Side-chain replacements in a minibinder against a DUF3768 domain-containing protein

Target, from Rhodobacterales: MTKPLDETNQAQTDGQQGRDASLGATDPKGGTGQKEEAAQPLSAASIKKTIAGQNDRFRALDPAIPGRVLVTSGVQQLFEDKNSGGLGALMEAIKSFDAFNTDNDPHGEHDFGSLTFEGERLFWKIDLYDLNFQYGSEEPTNLDTTRRVLTIMLPQEY

Starting binder, 83 residues: QSFYDPLSYRESRDFKKILLERLSPRAAQNFGGRGSPVIVFPLDIVAVFRQMHEVRPRAAKDPAARARFRELLDRLIELLEAQ

This is the structural model for those sequences.
């Protein structure tokens, strides 16, 4: 059966035998096929939904989602000029952000937002890197090989 | 004036002064970010900042919250020194 792949991108690589066992479902125990469910590749739509969920968890500081936070010097100066809530308050506001739409989130990955903090507009974005923070992640949904960076900046620093 | 008292903490200018005065010169320069266009925060440090923000509103009137805020501040200093 069993697994309707409606997205072909990313070369369903399961690979090592995928080519051949991709259509076979003869093995299993449990009687209902899909025995290699964990090896089944994700569709492009499922990948984006997974990325969005992982990004939402990252903004909530879920310890299972590894990465780091970058704050520009302009944002640091803003904290001092306003003498108001700083990074802790800002992270709570970013955690609560949910105003995604097709204009600001056209790919549905929840990786960018704009909010007003202490009367000033700020941008935040999440980029997904390899383990060395050098190149983009080759497998964005794989938390073992992906590291996130949340950058908080002023609009003119974007 | 309670400028350096963590219980009167405000997260911006006053709090930064408290941190810079408690940190070693190396950690203070690293945290101050002067000359750098960005400051990098590991997630354990970010989590402490958020936990302090969550506790702060109660710390003036609740001794347990006050003790927790002081523990979090000590933890933050420890993490910044280990950078």
């Amino acid at each position: 059966m069993t697994k309707p792949l409606d997205e072909t991108n990313q070369a369903q690589t399961d690979g090592q035998q995928g080519r051949d066992a991709s259509l076979g479902a003869t093995d299993p125990k449990g009687g209902t096929g899909q025995k290699e469910e964990a090896a089944q590749p994700l569709s492009a739509a499922s990948i984006k939904k997974t990325i969005a969920g992982q990004n939402d968890r990252f903004r909530a500081l879920d310890p299972a989602i590894p990465g780091r936070v970058l704050v520009t010097s302009g944002v640091q100066q803003l904290f001092e000029d306003k003498n108001s809530g700083g990074l802790g308050a800002l992270m709570e506001a970013i955690k609560s952000f949910d105003a995604f739409n097709t204009d600001n989130d056209p790919h549905g990955e929840h990786d960018f937002g704009s909010l007003t903090f202490e009367g000033e507009r700020l941008f935040w974005k999440i980029d997904l890197y390899d383990l060395n923070f050098q190149y983009g992640s080759e497998e964005p949904t794989n938390l073992d090989t992906t590291r996130r960076v949340l950058t908080i900046m002023l609009p003119q620093e974007y | 004036q309670s400028f350096y008292d963590p219980l009167s903490y405000r997260e911006s200018r006053d709090f930064k002064k408290i941190l810079l005065e408690r940190l070693s010169p190396r950690a203070a320069q690293n945290f101050g970010g002067r000359g750098s266009p960005v400051i990098v925060f590991p997630l354990d440090i970010v989590a402490v900042f958020r936990q302090m923000h969550e506790v702060r509103p109660r710390a003036a009137k609740d001794p347990a919250a006050r003790a927790r805020f002081r523990e979090l501040l000590d933890r933050l200093i420890e993490l910044l020194e280990a950078q």

In the starting model, the binder's strand and flanking residues paired with the backbone of target V69, V71 and S73. Its second helix covered target F58, L61, L87 and M91, and its first lay near target E80 and N83. Both the structures and the effects on binding were computed rather than measured.

1. V38G and I39A shortened binder strand residues that touched target T72 and Q76, respectively. Once they were introduced, the binder was predicted to be weaker than the start. G38 only grazed the target, and A39 kept its backbone hydrogen bond but lost target Q76. Backbone pairing probably needed side-chain support.

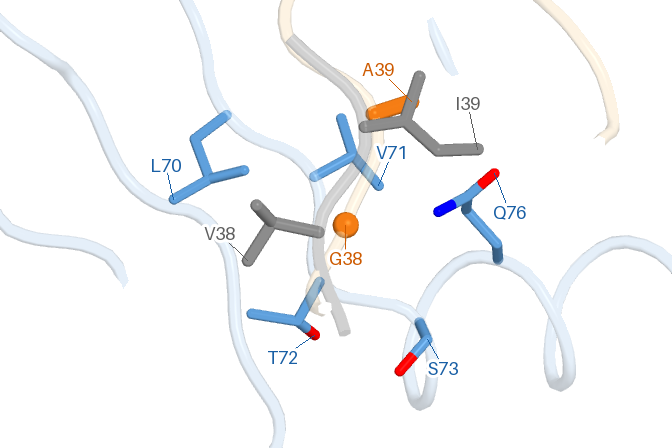
V38G and I39A near target L70 to S73 and Q76, with old side chains gray, new ones orange and target residues blue. Only one of the repeated predictions is pictured each time, with dashes for its possible hydrogen bonds; the text follows the consensus of the predictions, so the two can differ.

2. R13E and R50P replaced binder arginines, the first contacting target E80 and N83, the second target A60 and L61, near K95. Predicted binding was essentially unchanged, and the start was retained. E13 made no stable contact, while P50 met target L61, G88 and E92. Relief of repulsion from target K95 may have offset lost hydrogen bonds.

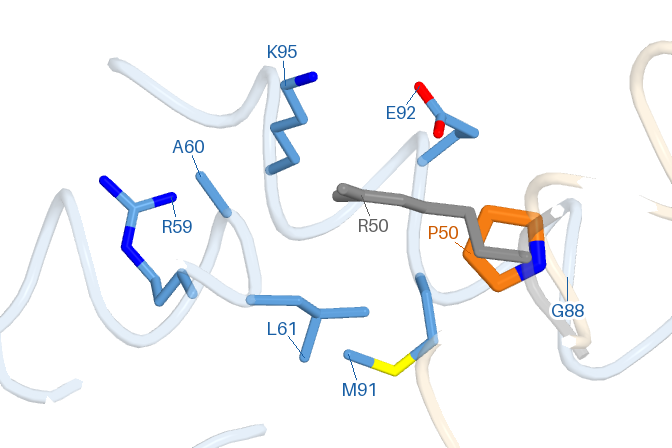
R50P near target L61, G88, E92 and K95.

3. L43M and F49L altered the second helix, where binder L43 touched target F58 and P66 to R68, and F49 touched target L87. The pair rendered the binder less potent in the prediction. M43 traded target P66 for L61 and V69, and L49 still reached target L87. The contacts offered no clear explanation.

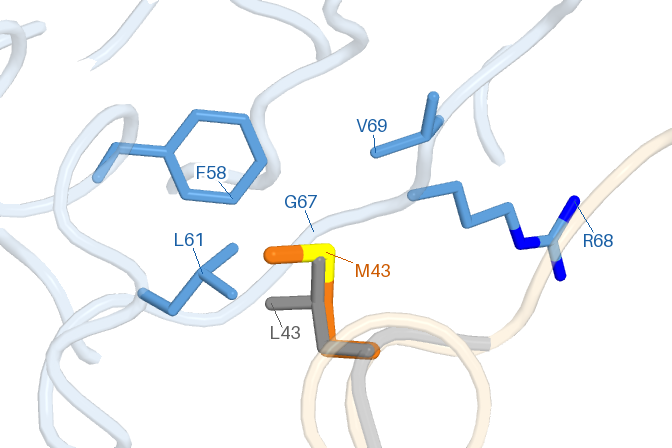
L43M near target F58, L61 and G67 to V69.

4. N30G replaced a binder loop residue without stable contacts, and F41V one that lay against target V71 and L87. Following these replacements, the target was predicted to be bound better, and this became the best design so far. V41 kept target L87 and its backbone bond to target V69. The pose shifted, bringing binder F3 onto target G85 and binder K16 into a hydrogen bond with target N83. Either the smaller valine or the flexible glycine may have allowed this reseating.

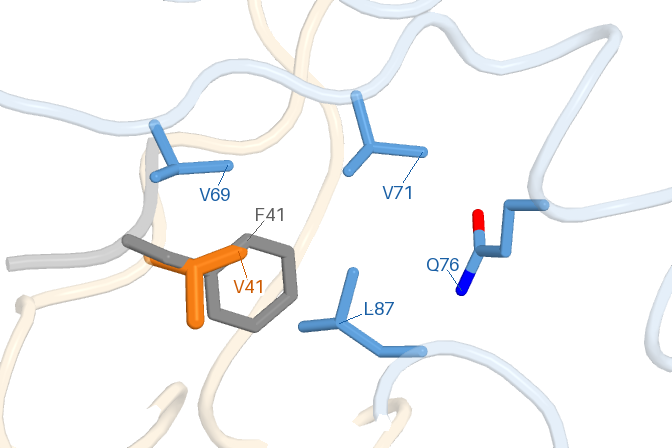
F41V near target V69, V71, Q76 and L87.

5. S12G and L20R changed the first helix, where binder S12 now lacked stable contacts and L20 grazed target Q76 and E80. Computed binding was about that of variant 4, which was retained. Neither new residue engaged the target, suggesting that both positions were peripheral.

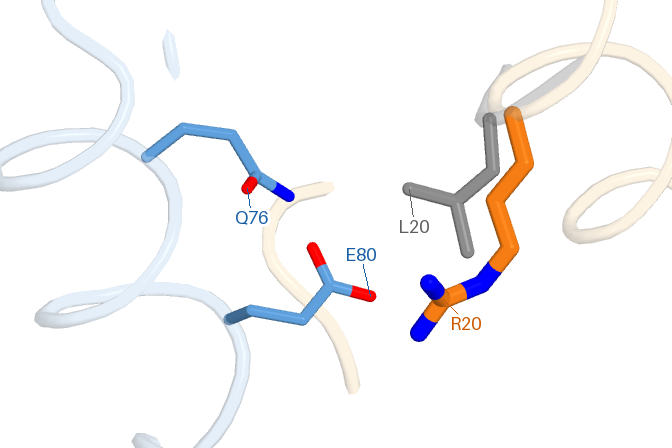
L20R near target Q76 and E80.

6. V38W and V40M enlarged two binder valines that rested on target L70, with V38 also touching target T72. Once they were introduced, the binder was predicted to be far weaker. No reliable pose emerged, so contacts could not be assigned. Tryptophan may have been too bulky beside the paired strands.

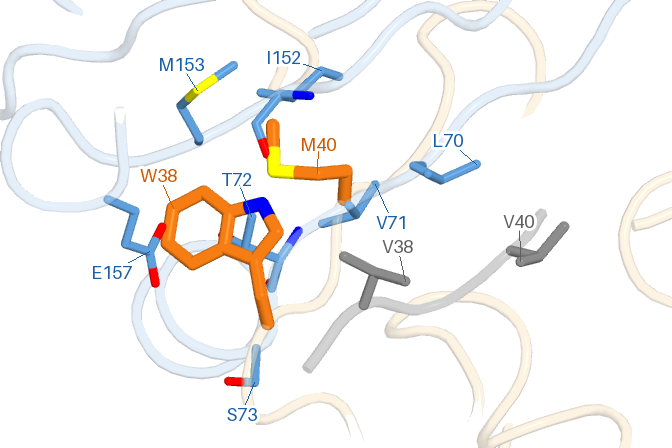
V38W and V40M near target L70 to S73, M153 and E157.

7. G33D replaced a binder glycine without stable contacts, and P37L a proline whose backbone bonded to target S73. Binding-wise, the variant was predicted to be impaired. L37 kept that bond and D33 found no partner. The cost may have lain in loop conformation, which glycine and proline strongly influence.

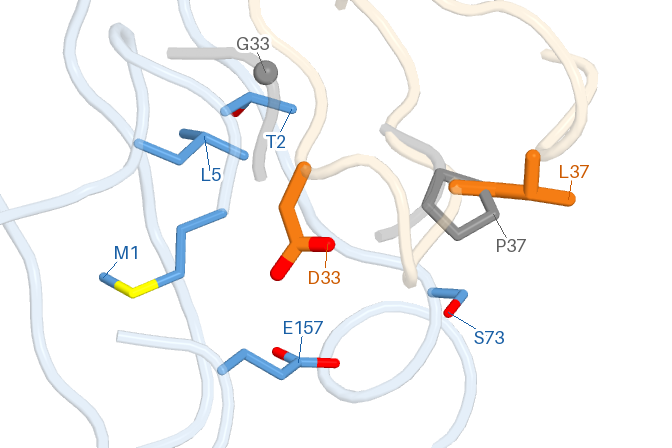
G33D and P37L near target L5, S73 and E157.

8. K16L removed the binder lysine bonded to target N83, and R34F replaced an arginine with no lasting contact. Together they rendered the binder less potent in the model. L16 touched target F79 and G86, and F34 touched target T151, but the pose shifted. The added nonpolar contacts apparently did not make up for those lost around target N83 and G85.

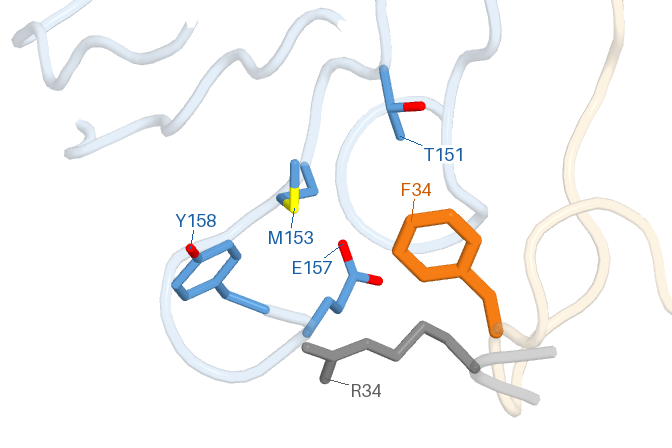
R34F near target T151, M153, E157 and Y158.

9. Q29P and F31E altered the binder loop, where Q29 had no stable partner and F31 touched target K3 and Y129. Following these replacements, the target was predicted to be bound better than by variant 4, and both were carried forward. P29 settled against target L70 and Y129, while E31 made no steady contact. Proline plausibly stiffened the loop while covering this hydrophobic patch, although its effect was not isolated.

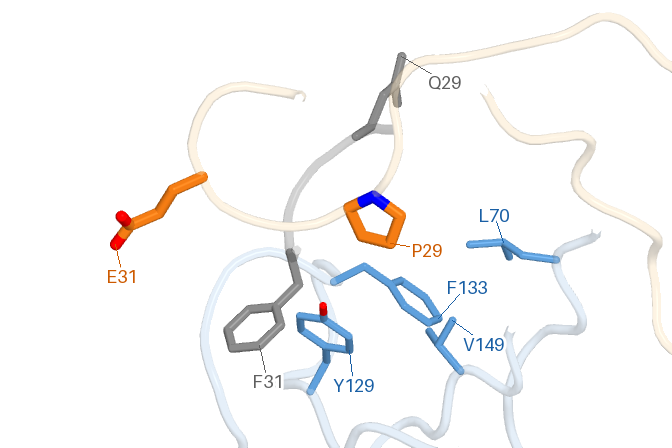
Q29P and F31E near target L70, Y129, F133 and V149.

10. K16L and L20R were combined, replacing the binder's hydrogen-bond donor to target N83 and a leucine grazing target Q76. Predicted binding fell below that of variant 9. L16 touched target F79 and R20 formed a salt bridge with target E80, but binder F3 and Y4 lost contacts with target N83 or G85. Since variant 5 had tolerated L20R and variant 8 had also suffered, K16L was the likelier cause.

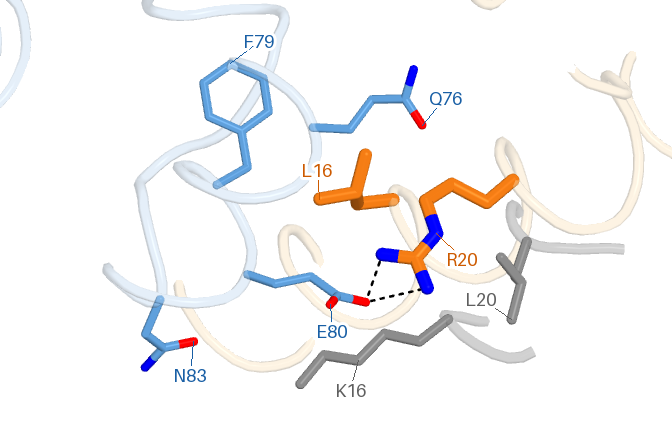
K16L and L20R near target Q76, F79, E80 and N83.

11. V40Y replaced a binder valine on target L70, and R50M an arginine contacting target A60, L61 and M91, close to K95. Once they were introduced, the binder was predicted to be tighter, and this became the best design so far. Y40 spanned target R68 and L70, and M50 lay against target L61, M91, E92 and K95. Broader strand coverage and removal of a like-charge pairing could both have contributed.

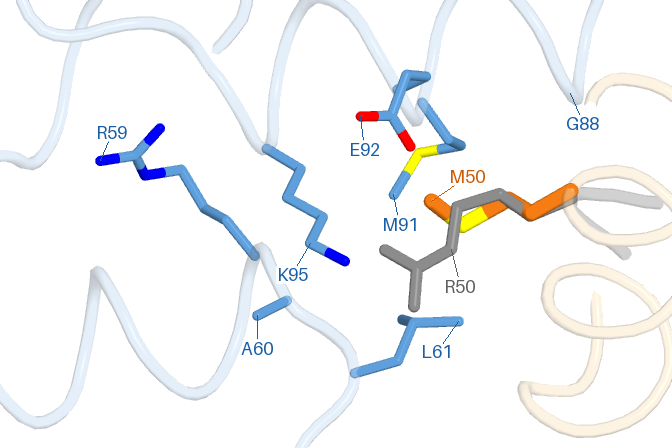
R50M near target L61, M91, E92 and K95.

12. F3M and R56W replaced binder residues that touched target G85 and grazed target E7, respectively. Binding-wise, the variant was predicted to be severely impaired relative to variant 11. Neither new residue held a contact, the pose shifted, and binder Y4 and K16 lost target G85 and N83. The flat F3 ring may have suited the exposed backbone at this target glycine.

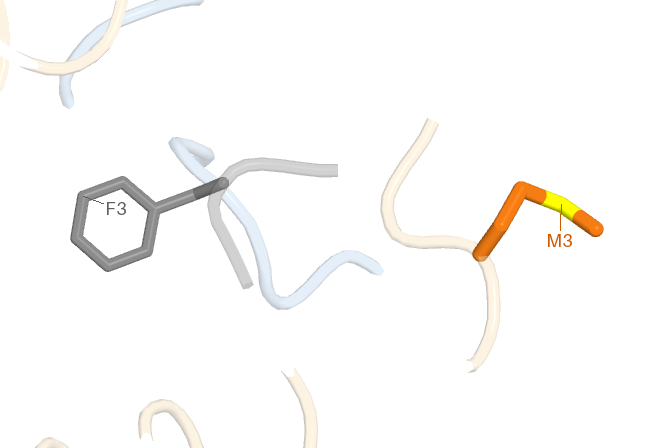
F3M on the binder, with no target residue close enough to be drawn.

13. Q1V changed the binder's terminus, which brushed target D6, and F49Y added a hydroxyl to the ring on target L87. The pair rendered the binder far less potent in the prediction. V1 had no partner and Y49 kept target L87, but the pose moved and binder F3, Y4 and K16 lost contacts. The hydroxyl may have fitted poorly in these nonpolar surroundings.

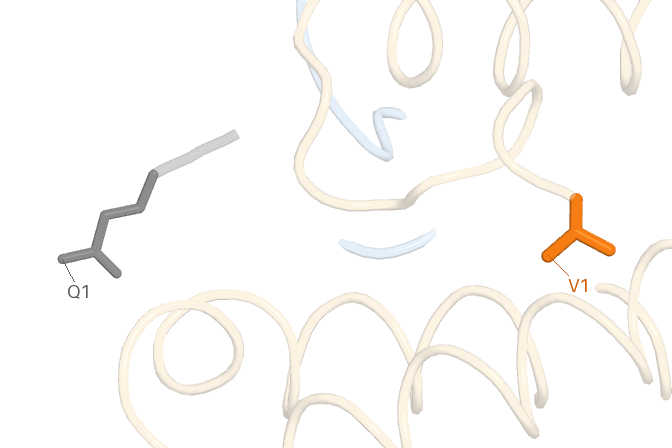
Q1V on the binder, with no target residue near enough to be shown.

14. G30A replaced a binder glycine now backbone-bonded to target F133, and H53R a histidine that bonded to target E7 and touched target G88, A89 and E92. Following these replacements, the target was predicted to be bound far worse. The complex could not be modelled reliably. The loop may have needed glycine's backbone freedom, or arginine may have been too long to sit against the target helix.

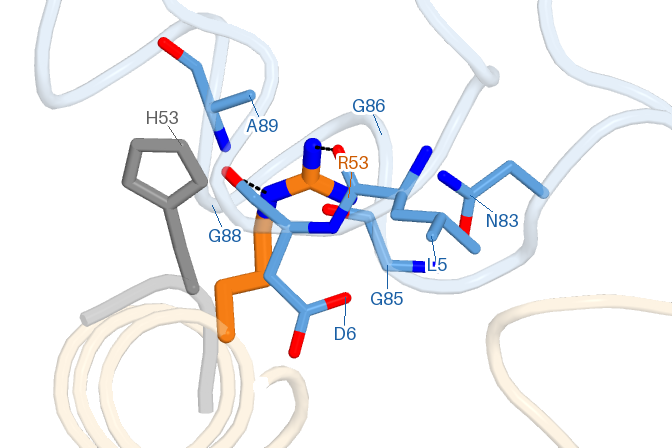
H53R near target D6, N83, G88 and A89.

15. F3H and L20F replaced the binder ring on target G85 and the leucine skimming target Q76 and E80. Computed binding was reduced. F20 reached target Q76 and F79, but H3 made no stable contact, and binder Y4 and K16 lost contacts as the pose shifted. As with methionine, histidine seemed a poor substitute for F3.

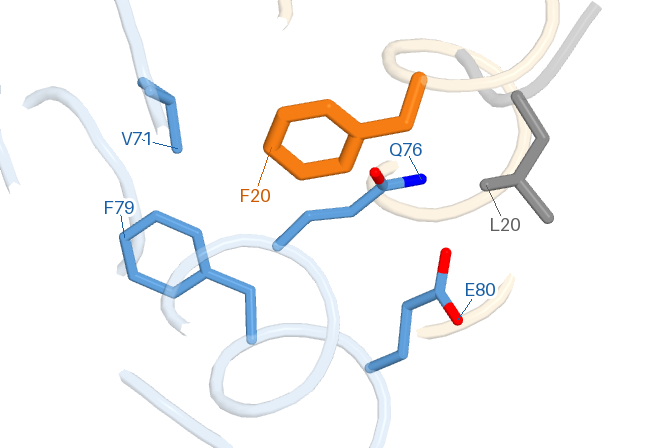
L20F near target V71, Q76, F79 and E80.

16. V38F and F49L changed binder residues resting on target L70 and L87, respectively. Once they were introduced, the binder was predicted to be much weaker. Both contacts persisted and F38 added target T72 and T151, yet the pose shifted, costing contacts at target N83 and G85. Bulk at position 38 may have displaced the binder, although F49L had also accompanied a decline in variant 3.

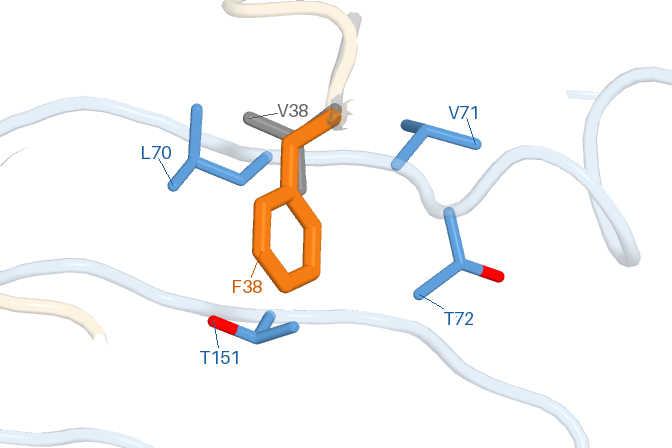
V38F near target L70 to T72 and T151.

17. Y4R replaced the binder ring lying along target N83 to G85, and I39A shortened the side chain on target V71 and Q76. Binding-wise, the variant was predicted to be greatly impaired. R4 found no stable partner and A39 kept only its backbone bond. The pose shifted, and binder G30 and E31 lost their backbone bonds to target F133 and Q134. Stripping packing from two separate patches probably loosened the whole interface.

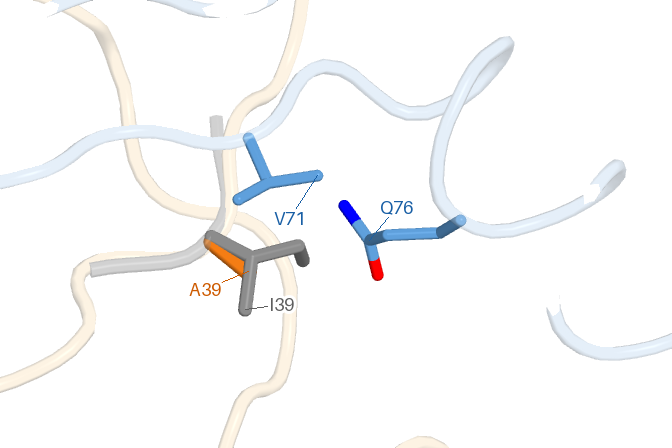
I39A near target V71 and Q76.

Variant 11 was the best overall, carrying Q29P, N30G, F31E, V40Y, F41V and R50M. Its interface was modelled with confidence, and its predicted binding was far better than that of the start.

Final binder: QSFYDPLSYRESRDFKKILLERLSPRAAPGEGGRGSPVIYVPLDIVAVFMQMHEVRPRAAKDPAARARFRELLDRLIELLEAQ

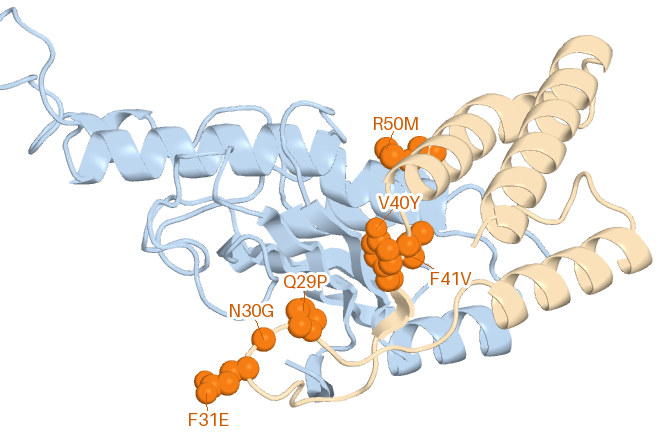
The final complex, with the target pale blue, the binder pale orange and side chains differing from the start as orange spheres.

The predictions favored a binder paired through the backbone of P37, I39 and V41 with target S73, V71 and V69. Along this stretch, they favored valine at 38, a substantial hydrophobic side chain at 39, an aromatic at 40 and a compact residue at 41. On the second helix, nonpolar L43, V46, F49 and M50 covered target F58, L61, L87 and M91, while H53 bonded to target E7. At the edges, binder P29 covered target L70 and Y129, G30 and E31 paired with target F133 and Q134, and aromatic F3 and Y4, with the donor K16, held target N83 to G85.

Because replacements came in pairs, individual preferences remained inferences. The predictions argued against glycine or large rings at binder position 38, alanine at 39, leucine at 16, and replacing F3, Y4 or F49. They also disfavored the paired changes at G30 and H53 and at G33 and P37, and suggested keeping positive charge away from target K95.